The binder covers a surface of the putative pre-16S rRNA nuclease of Yersinia pseudotuberculosis serotype O:3 that comprises a helix, bearing both aliphatic and acidic side chains, and an adjoining stretch made mostly of loops. It is a helical minibinder of 93 residues. All structures described here, and all gains, losses and unchanged results, are estimated by computation rather than measured.

Target sequence: MANRTIIAFDFGTKSIGVAIGQEVTGTARALTAFKAQDGTPDWQQVEKLLKEWQPNLVVVGLPLNMDGTEQPLTARARRFANRLHGRFGVQVALQDERLSTVEARANLFDRGGYRALDKGSVDAASAVIILESWFDEQAG

Starting binder sequence: SKRETVMAMYNYVKSVRGKGKVKKGRLEVGRDLLRMAKYSDLSGEAAALLAEMILSLTGKKISVDQFLELLEMLAYADVKDVREKFEEILRSN

Here is the predicted structure of the unmutated complex.
């Protein structure tokens, strides 16, 4: 039985990945990704999503450095979480996600037709990992 | 390049598996791989397929060996061929 529905966001300044899950099963699935301008999504799209699914809790990934220190994106993710709470009254939790030291230099738009759709899939998958990590920490 | 990115992921997974670095759980490994994909020069279908492969690994729908096989294919073969193989593996598991 799914008692609590939870939505997770993988915050980014150009794209925000979205996953949905059920606390009872501890499972999550990729839902969508929102385009964002400097970290600001179309709030009407966010509102529609929240009204459709009526999550009991929203989880926002907190992008920390590997050593646990903050980076500029961390403050932006906290602001996004605060705006979710302020605009929609939803309960928000933050999930520590740490960037691996294995980063590759990227030309994310090398092929031109790879905008939100291609990176949206990666962002939505990242939100799944965020939500499943949150589930694991609640069980422990 | 696609080859360079994919082989870096391949080597990362082998490193984590082979050295007792299994202290990284499946979700942590998945997060690392998705970050590598996000900041890579991978495009379109390759990025989408890779995200699906990573979630199948973290969801235990494919084994680490199967994931490594798919990565190696992705480094050298057309993305369409790799997608077909991936779907075949999912049907067989």
């Amino acid at each position: 039985m799914a008692n609590r529905t939870i939505i997770a966001f993988d915050f980014g300044t150009k794209s925000i990945g979205v996953a949905i899950g059920q606390e009872v099963t501890g499972t999550a699935r990729a839902l969508t990704a929102f385009k964002a301008q400097d970290g600001t999504p179309d709030w009407q799209q966010v509102e529609k999503l929240l009204k459709e699914w009526q999550p009991n809790l929203v989880v926002v990934g907190l992008p920390l450095n590997m050593d646990g220190t903050e980076q500029p994106l961390t403050a932006r993710a906290r602001r996004f979480a605060n705006r979710l709470h302020g605009r929609f009254g939803v309960q928000v939790a933050l999930q520590d996600e740490r960037l691996s030291t294995v980063e590759a230099r990227a030309n994310l738009f090398d092929r031109g037709g790879y905008r939100a759709l291609d990176k949206g899939s990666v962002d939505a998958a990242s939100a799944v990992i965020i939500l499943e990590s949150w589930f694991d920490e609640q069980a422990g | 390049s696609k080859r360079e990115t994919v082989m870096a992921m391949y080597n990362y997974v082998k490193s984590v598996r082979g050295k007792g670095k299994v202290k990284k759980g499946r979700l942590e490994v998945g997060r690392d791989l998705l970050r590598m994909a996000k900041y890579s020069d991978l495009s379109g279908e390759a990025a989408a397929l890779l995200a699906e492969m990573i979630l199948s690994l973290t969801g235990k729908k494919i084994s680490v060996d199967q994931f490594l096989e798919l990565l190696e294919m992705l480094a050298y073969a057309d993305v369409k061929d790799v997608r077909e193989k991936f779907e075949e593996i999912l049907r067989s598991n």

At the start, binder Leu27, Leu34, Ala37, Ala51, Leu55 and Thr58, from helices 2 and 3, lie along the target helix around Val122, Ala125 and Ile129. Binder Arg26 and Lys38 form salt bridges with target Glu132 and Asp123, respectively. Each round modifies the running best and is compared with it, and only predicted improvements are carried forward.

Round 1 changes lysine 19 to glutamate in binder helix 1 and is predicted to improve binding. Neither side chain touches the target steadily, but the binder shifts: its Arg31 and Arg35 gain salt bridges with target Glu97 and Glu103, while its Arg26 loses the one with Glu132. The charge reversal therefore seems to act indirectly. Glu19 enters the running best.

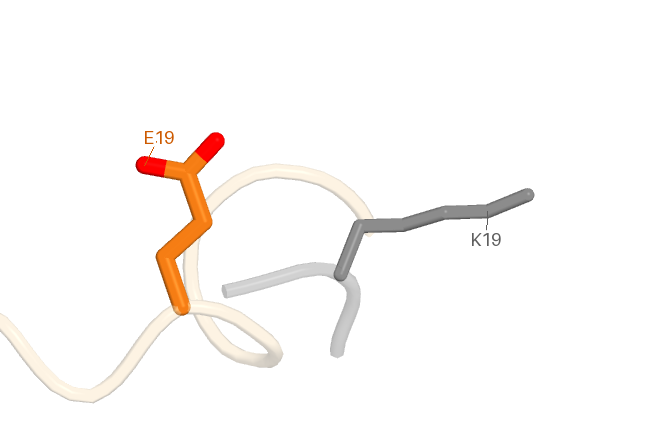
Lysine 19 to glutamate, with the old binder laid onto the new pose, the old side chain gray and the new one orange; target residues, blue in close-ups, are too distant to appear here. The close-ups each come from a single predicted structure, whose polar contacts are dashed; the text follows the consensus of the predictions, so the two can differ.

In round 2, glycine 20 to isoleucine, also in helix 1, is computed to be favorable and is kept. The position has no stable target contact before or after, and binder Arg31 loses its salt bridge with target Glu97. The contacts do not explain the gain, though replacing a flexible glycine may steady the helix.

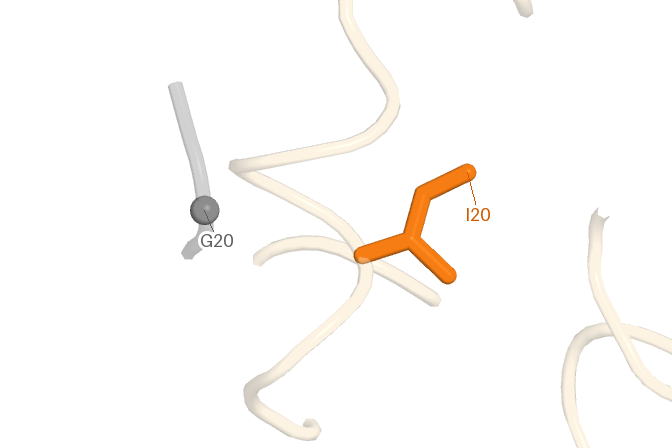
Glycine 20 to isoleucine, with the old binder laid onto the new pose and no target residue near enough to draw.

Round 3 substitutes leucine for alanine 51 in helix 3, and predicted binding is much weaker. Ala51 rests against target Val122, whereas the leucine variant cannot be placed reliably on the target. The helices probably approach too closely here to admit a larger side chain.

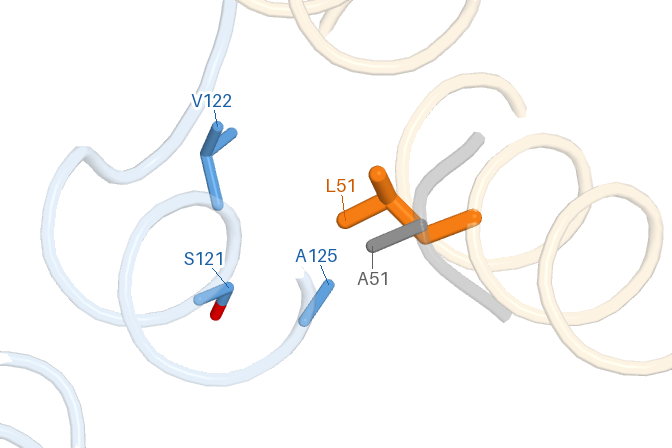
Alanine 51 to leucine, with target Ser121, Val122 and Ala125.

In round 4, arginine 35 to tyrosine in helix 2 leaves predicted binding about the same. Arg35 forms salt bridges with target Glu97 and Glu103 and hydrogen bonds to the backbone of Glu97 and Arg98. Tyrosine instead lies against target Leu99 and Phe109, so hydrophobic contact apparently compensates for the lost polar bonds. Arg35 stays.

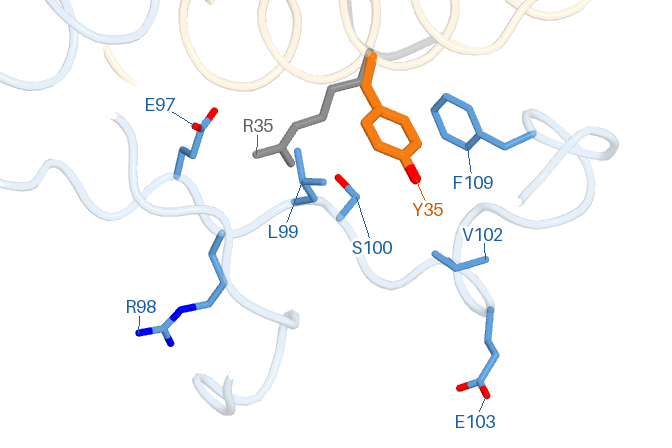
Arginine 35 to tyrosine, with target Glu97, Arg98, Leu99, Glu103 and Phe109.

Round 5, arginine 31 to aspartate in helix 2, is strongly disfavored by the calculation. Arg31 only grazes target Arg98, Ser100 and Ile129, yet with aspartate no dependable arrangement of the complex emerges. Such light contacts hardly account for the loss; a carboxylate may be poorly tolerated near the target's acidic groups.

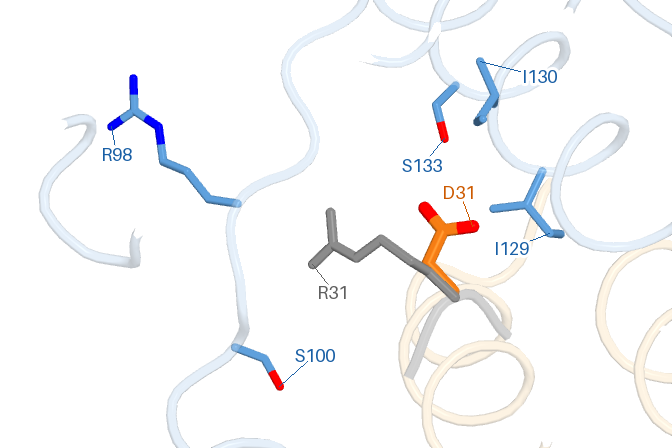
Arginine 31 to aspartate, laid onto the earlier pose, with target Arg98, Ser100, Ile129 and Ser133.

Round 6 changes lysine 38 to glutamate in helix 2 and is predicted to impair binding severely. Lys38 forms salt bridges with target Asp10 and Asp123 and a backbone hydrogen bond to Lys119. Glutamate puts a negative charge beside Asp123, probably turning attraction into repulsion. The binder shifts, and its Arg35 loses its bonds to target Arg98 and Glu103.

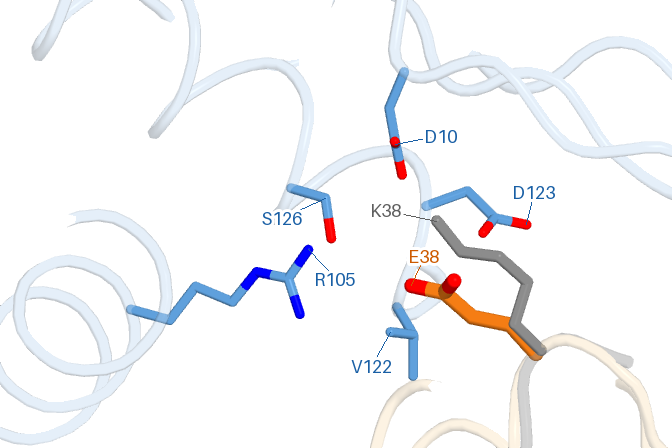
Lysine 38 to glutamate, with target Asp10, Val122, Asp123 and Ser126.

In round 7, methionine 36 to valine in helix 2 is computed to be unfavorable. Methionine touches target Leu108, and valine touches both Leu108 and Phe109. The binder moves, bringing its Tyr12 and Asp32 against target Arg105 but costing its Arg35 contacts with target Glu97, Arg98 and Glu103. That exchange, or valine's lower helix propensity, may underlie the loss.

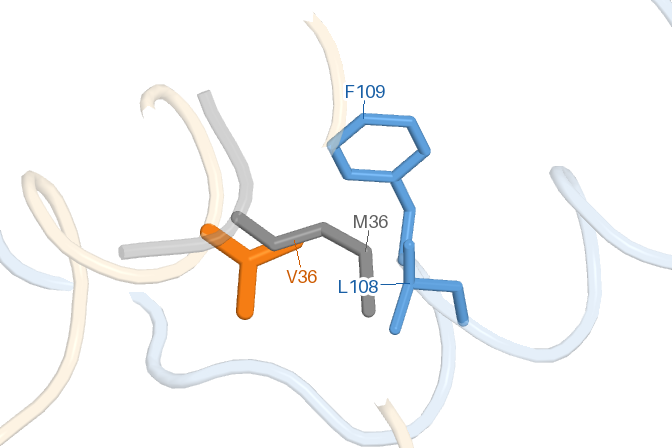
Methionine 36 to valine, with target Leu108 and Phe109.

Round 8, lysine 38 to arginine, is predicted to be harmless but brings no clear gain. Arginine preserves the salt bridges with target Asp10 and Asp123 and the backbone bond to Lys119, and adds a hydrogen bond to Ser126. Together with the glutamate result, this suggests that positive charge matters more than which group supplies it. The running best keeps Lys38.

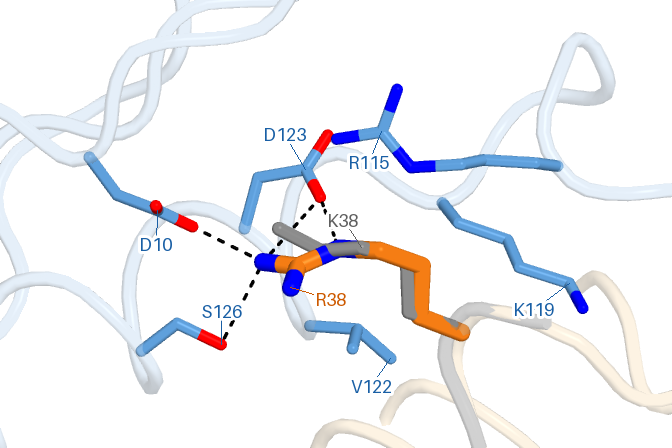
Lysine 38 to arginine, with target Asp10, Lys119, Asp123 and Ser126.

Round 9 combines aspartate 32 to glutamate with alanine 37 to isoleucine, both in helix 2, and predicted binding is stronger. Asp32 hydrogen-bonds to target Ser100 but sits near the like charge of Glu103. The longer Glu32 lies against target Leu99 and Ala104 through Ala106, bonding to the backbone of Arg105 and Ala106. Ile37 retains alanine's contact with target Val122 and its backbone bond to Lys119. As the binder resettles, its Tyr12 engages target Glu103 and Arg105 and its Glu19 reaches Val102, while its Arg35 gives up contacts with Glu97, Arg98 and Glu103. The contacts change more at position 32 than at 37, but neither substitution is tested alone, so the gain belongs to the pair. Both are carried forward.

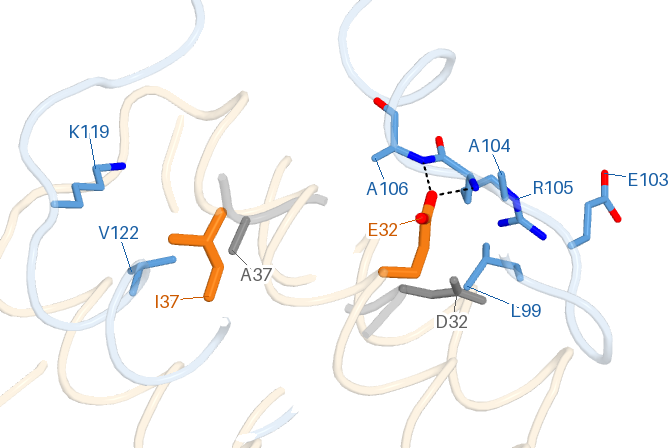
Aspartate 32 to glutamate and alanine 37 to isoleucine, with target Leu99, Glu103 through Ala106, Lys119 and Val122.

In round 10, valine 16 to leucine in helix 1 is computed to be neutral. Either side chain meets target Val102, and the extra carbon finds no new partner, so Val16 remains.

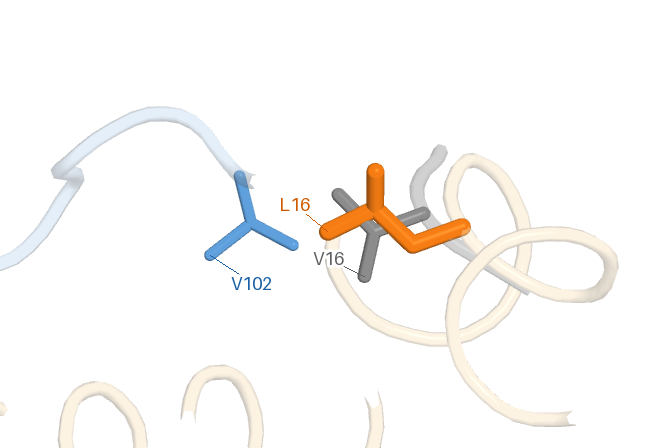
Valine 16 to leucine, with target Val102.

Round 11, glutamate 28 to leucine in helix 2, is predicted to be very harmful. Glu28 nestles against the target loop at Leu99 through Thr101, hydrogen-bonding to the backbone of Ser100, Thr101 and Val102 and to the Ser100 and Thr101 hydroxyls. A leucine side chain cannot accept these bonds and makes no lasting contact. New contacts between binder helix 1 and target Arg105 and Ala106 apparently fail to replace this polar anchor.

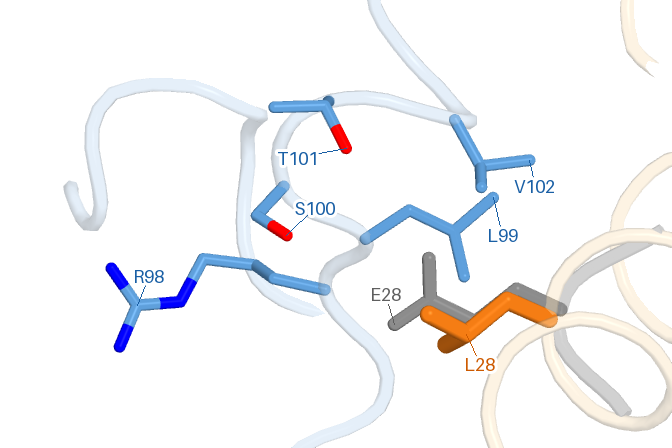
Glutamate 28 to leucine, with target Arg98 through Val102.

Round 12 changes leucine 27 to arginine in helix 2, and predicted binding is far weaker. Leu27 lies against target Ile129 and Glu132. Arginine keeps these neighbors, reaches target Ser133 and forms a salt bridge with Asp136, but binder Tyr12 and Lys24 lose contacts with the target loop. Those losses, or the cost of placing a charge beside Ile129, may outweigh the added ion pairing.

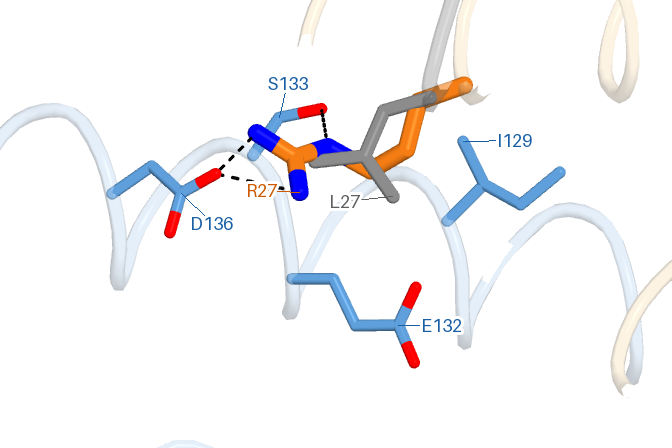
Leucine 27 to arginine, with target Ile129, Glu132, Ser133 and Asp136.

In round 13, tyrosine 39 to isoleucine at the end of helix 2 is disfavored by the calculation. Tyrosine rests on target Ala106, whereas isoleucine only brushes Asp110, Gly113 and Tyr114. Binder Tyr12 and Glu32 also lose their bonds to the backbone of target Glu103 and Arg105, suggesting that position 39 helps hold this segment in place.

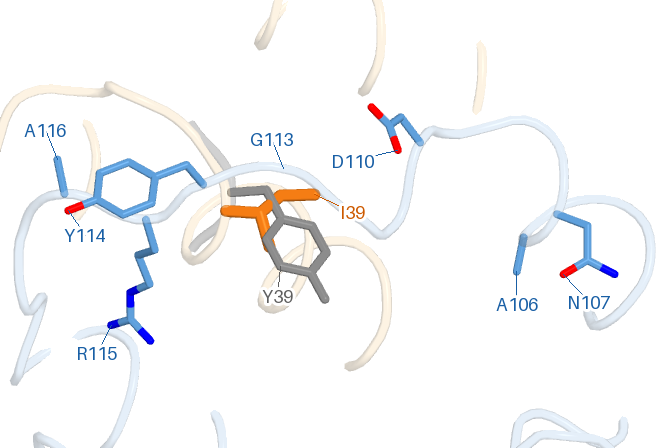
Tyrosine 39 to isoleucine, with target Ala106, Asp110, Gly113 and Tyr114.

Round 14 pairs glutamate 28 to histidine with leucine 34 to tyrosine in helix 2 and is computed to be highly unfavorable. In the running best, Glu28 bonds to the target loop and Leu34 fits against target Val122, Ala125 and Ser126; the variant has no trustworthy placement. Loss of the carboxylate, crowding by the tyrosine ring, or both could be responsible.

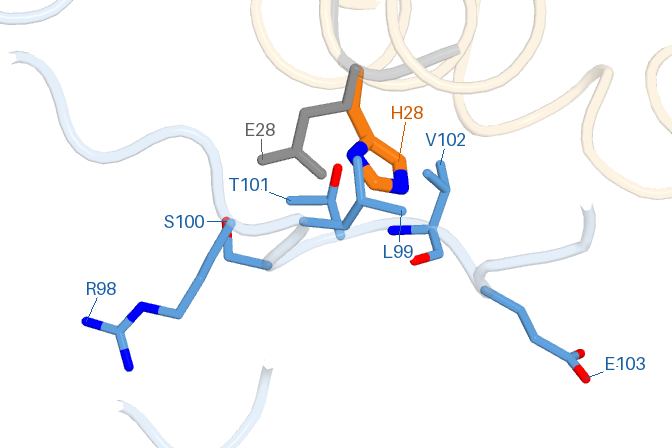
Glutamate 28 to histidine, laid onto the earlier pose, with target Arg98 through Glu103.

In round 15, tyrosine 39 to leucine makes little difference to predicted binding. Leucine keeps the contact with target Ala106 and adds Asp110. An aromatic ring thus seems unnecessary, and isoleucine may fare worse because its branching next to the backbone suits neither the helix nor the approach to Ala106. Tyr39 is retained.

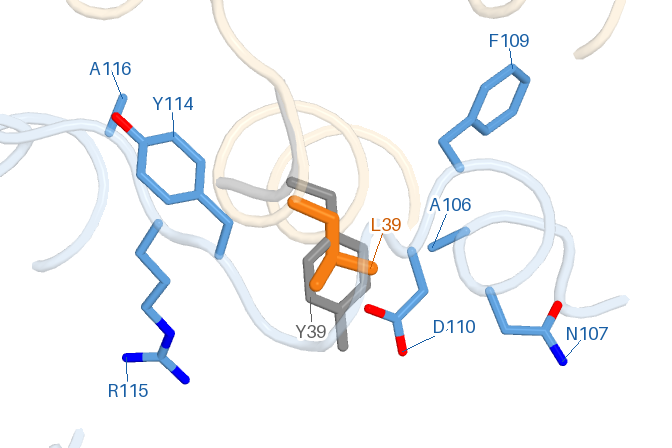
Tyrosine 39 to leucine, with target Ala106, Phe109, Asp110 and Tyr114.

Round 16, glutamate 28 to arginine together with arginine 35 to tyrosine, is predicted to impair binding. Arg28 merely skims target Arg98 and Leu99, without glutamate's hydrogen bonds. Position 35 trades target Ala106 for Leu99, Thr101 and Val102. The binder shifts, its Arg31 gaining salt bridges with target Asp10 and Glu97 while its Tyr12 and Glu19 lose loop contacts. Given round 11, removal of Glu28 is a likely contributor, though the two effects are not separated.

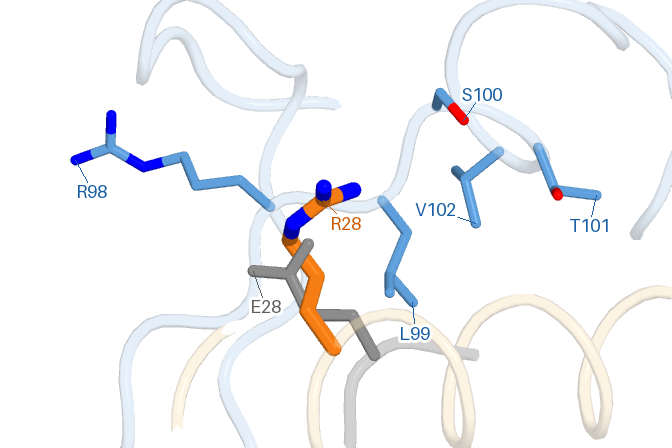
Glutamate 28 to arginine, with target Arg98 through Val102.

In round 17, serine 40 to asparagine, in the loop after helix 2, is strongly disfavored by the calculation. Serine hydrogen-bonds to target Lys119, which asparagine scarcely contacts. Binder Arg31 also loses its hold on target Ile129 and Ser133, and binder Tyr12 its bond to Glu103. The larger amide may not fit the geometry that the short hydroxyl satisfies.

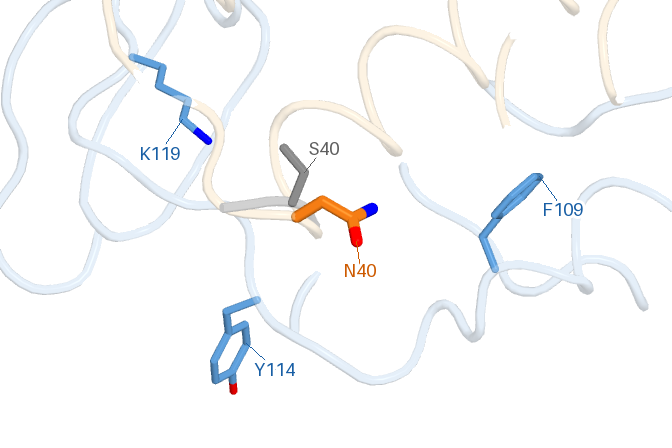
Serine 40 to asparagine, with target Phe109, Tyr114 and Lys119.

Round 18 changes alanine 47 to glycine and alanine 48 to leucine in helix 3, and predicted binding is much weaker. Ala47 sits against target Lys119 and Ala48 lightly touches Ser121; with both replaced, the binder's position becomes uncertain. Glycine may loosen the helix and leucine may crowd the target, but neither can be singled out.

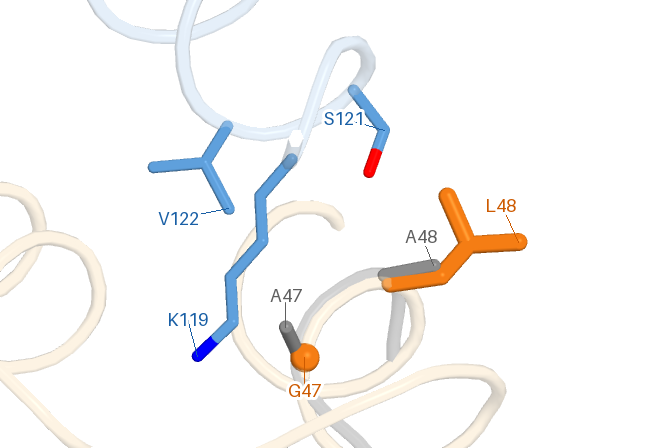
Alanine 47 to glycine and alanine 48 to leucine, laid onto the earlier pose, with target Lys119, Ser121 and Val122.

The best design overall is that of round 9, carrying Glu19, Ile20, Glu32 and Ile37. Its predicted binding is far stronger than that of the starting design, and its interface is modelled with confidence.

Final binder sequence: SKRETVMAMYNYVKSVRGEIKVKKGRLEVGRELLRMIKYSDLSGEAAALLAEMILSLTGKKISVDQFLELLEMLAYADVKDVREKFEEILRSN

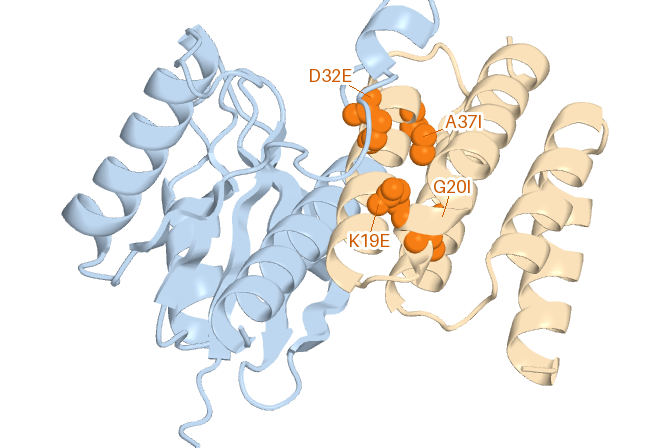
The final complex, with the target pale blue, the binder pale orange and the side chains that differ from the start as orange spheres.

The predictions favor a binder that meets the target loop with hydrogen-bond acceptors and the target helix with closely fitted nonpolar side chains. At the loop, they favor glutamate at binder position 28, facing target Ser100 through Val102, and glutamate at 32, tested only alongside isoleucine at 37, facing the backbone of Arg105 and Ala106. Along the helix, they favor leucine at 27 and a small alanine at 51, with binder Leu34, Leu55 and Thr58 completing the modelled surface. They also favor lysine or arginine at 38 for target Asp10 and Asp123, tyrosine or leucine at 39 for Ala106, and serine at 40 for Lys119. Binder position 16 tolerates leucine, and position 35 tolerates tyrosine in the earlier pose. The calculations argue against removing Glu28, against acidic residues at 31 or 38, and against arginine at 27, valine at 36, isoleucine at 39, asparagine at 40, leucine at 51, or glycine at 47 combined with leucine at 48.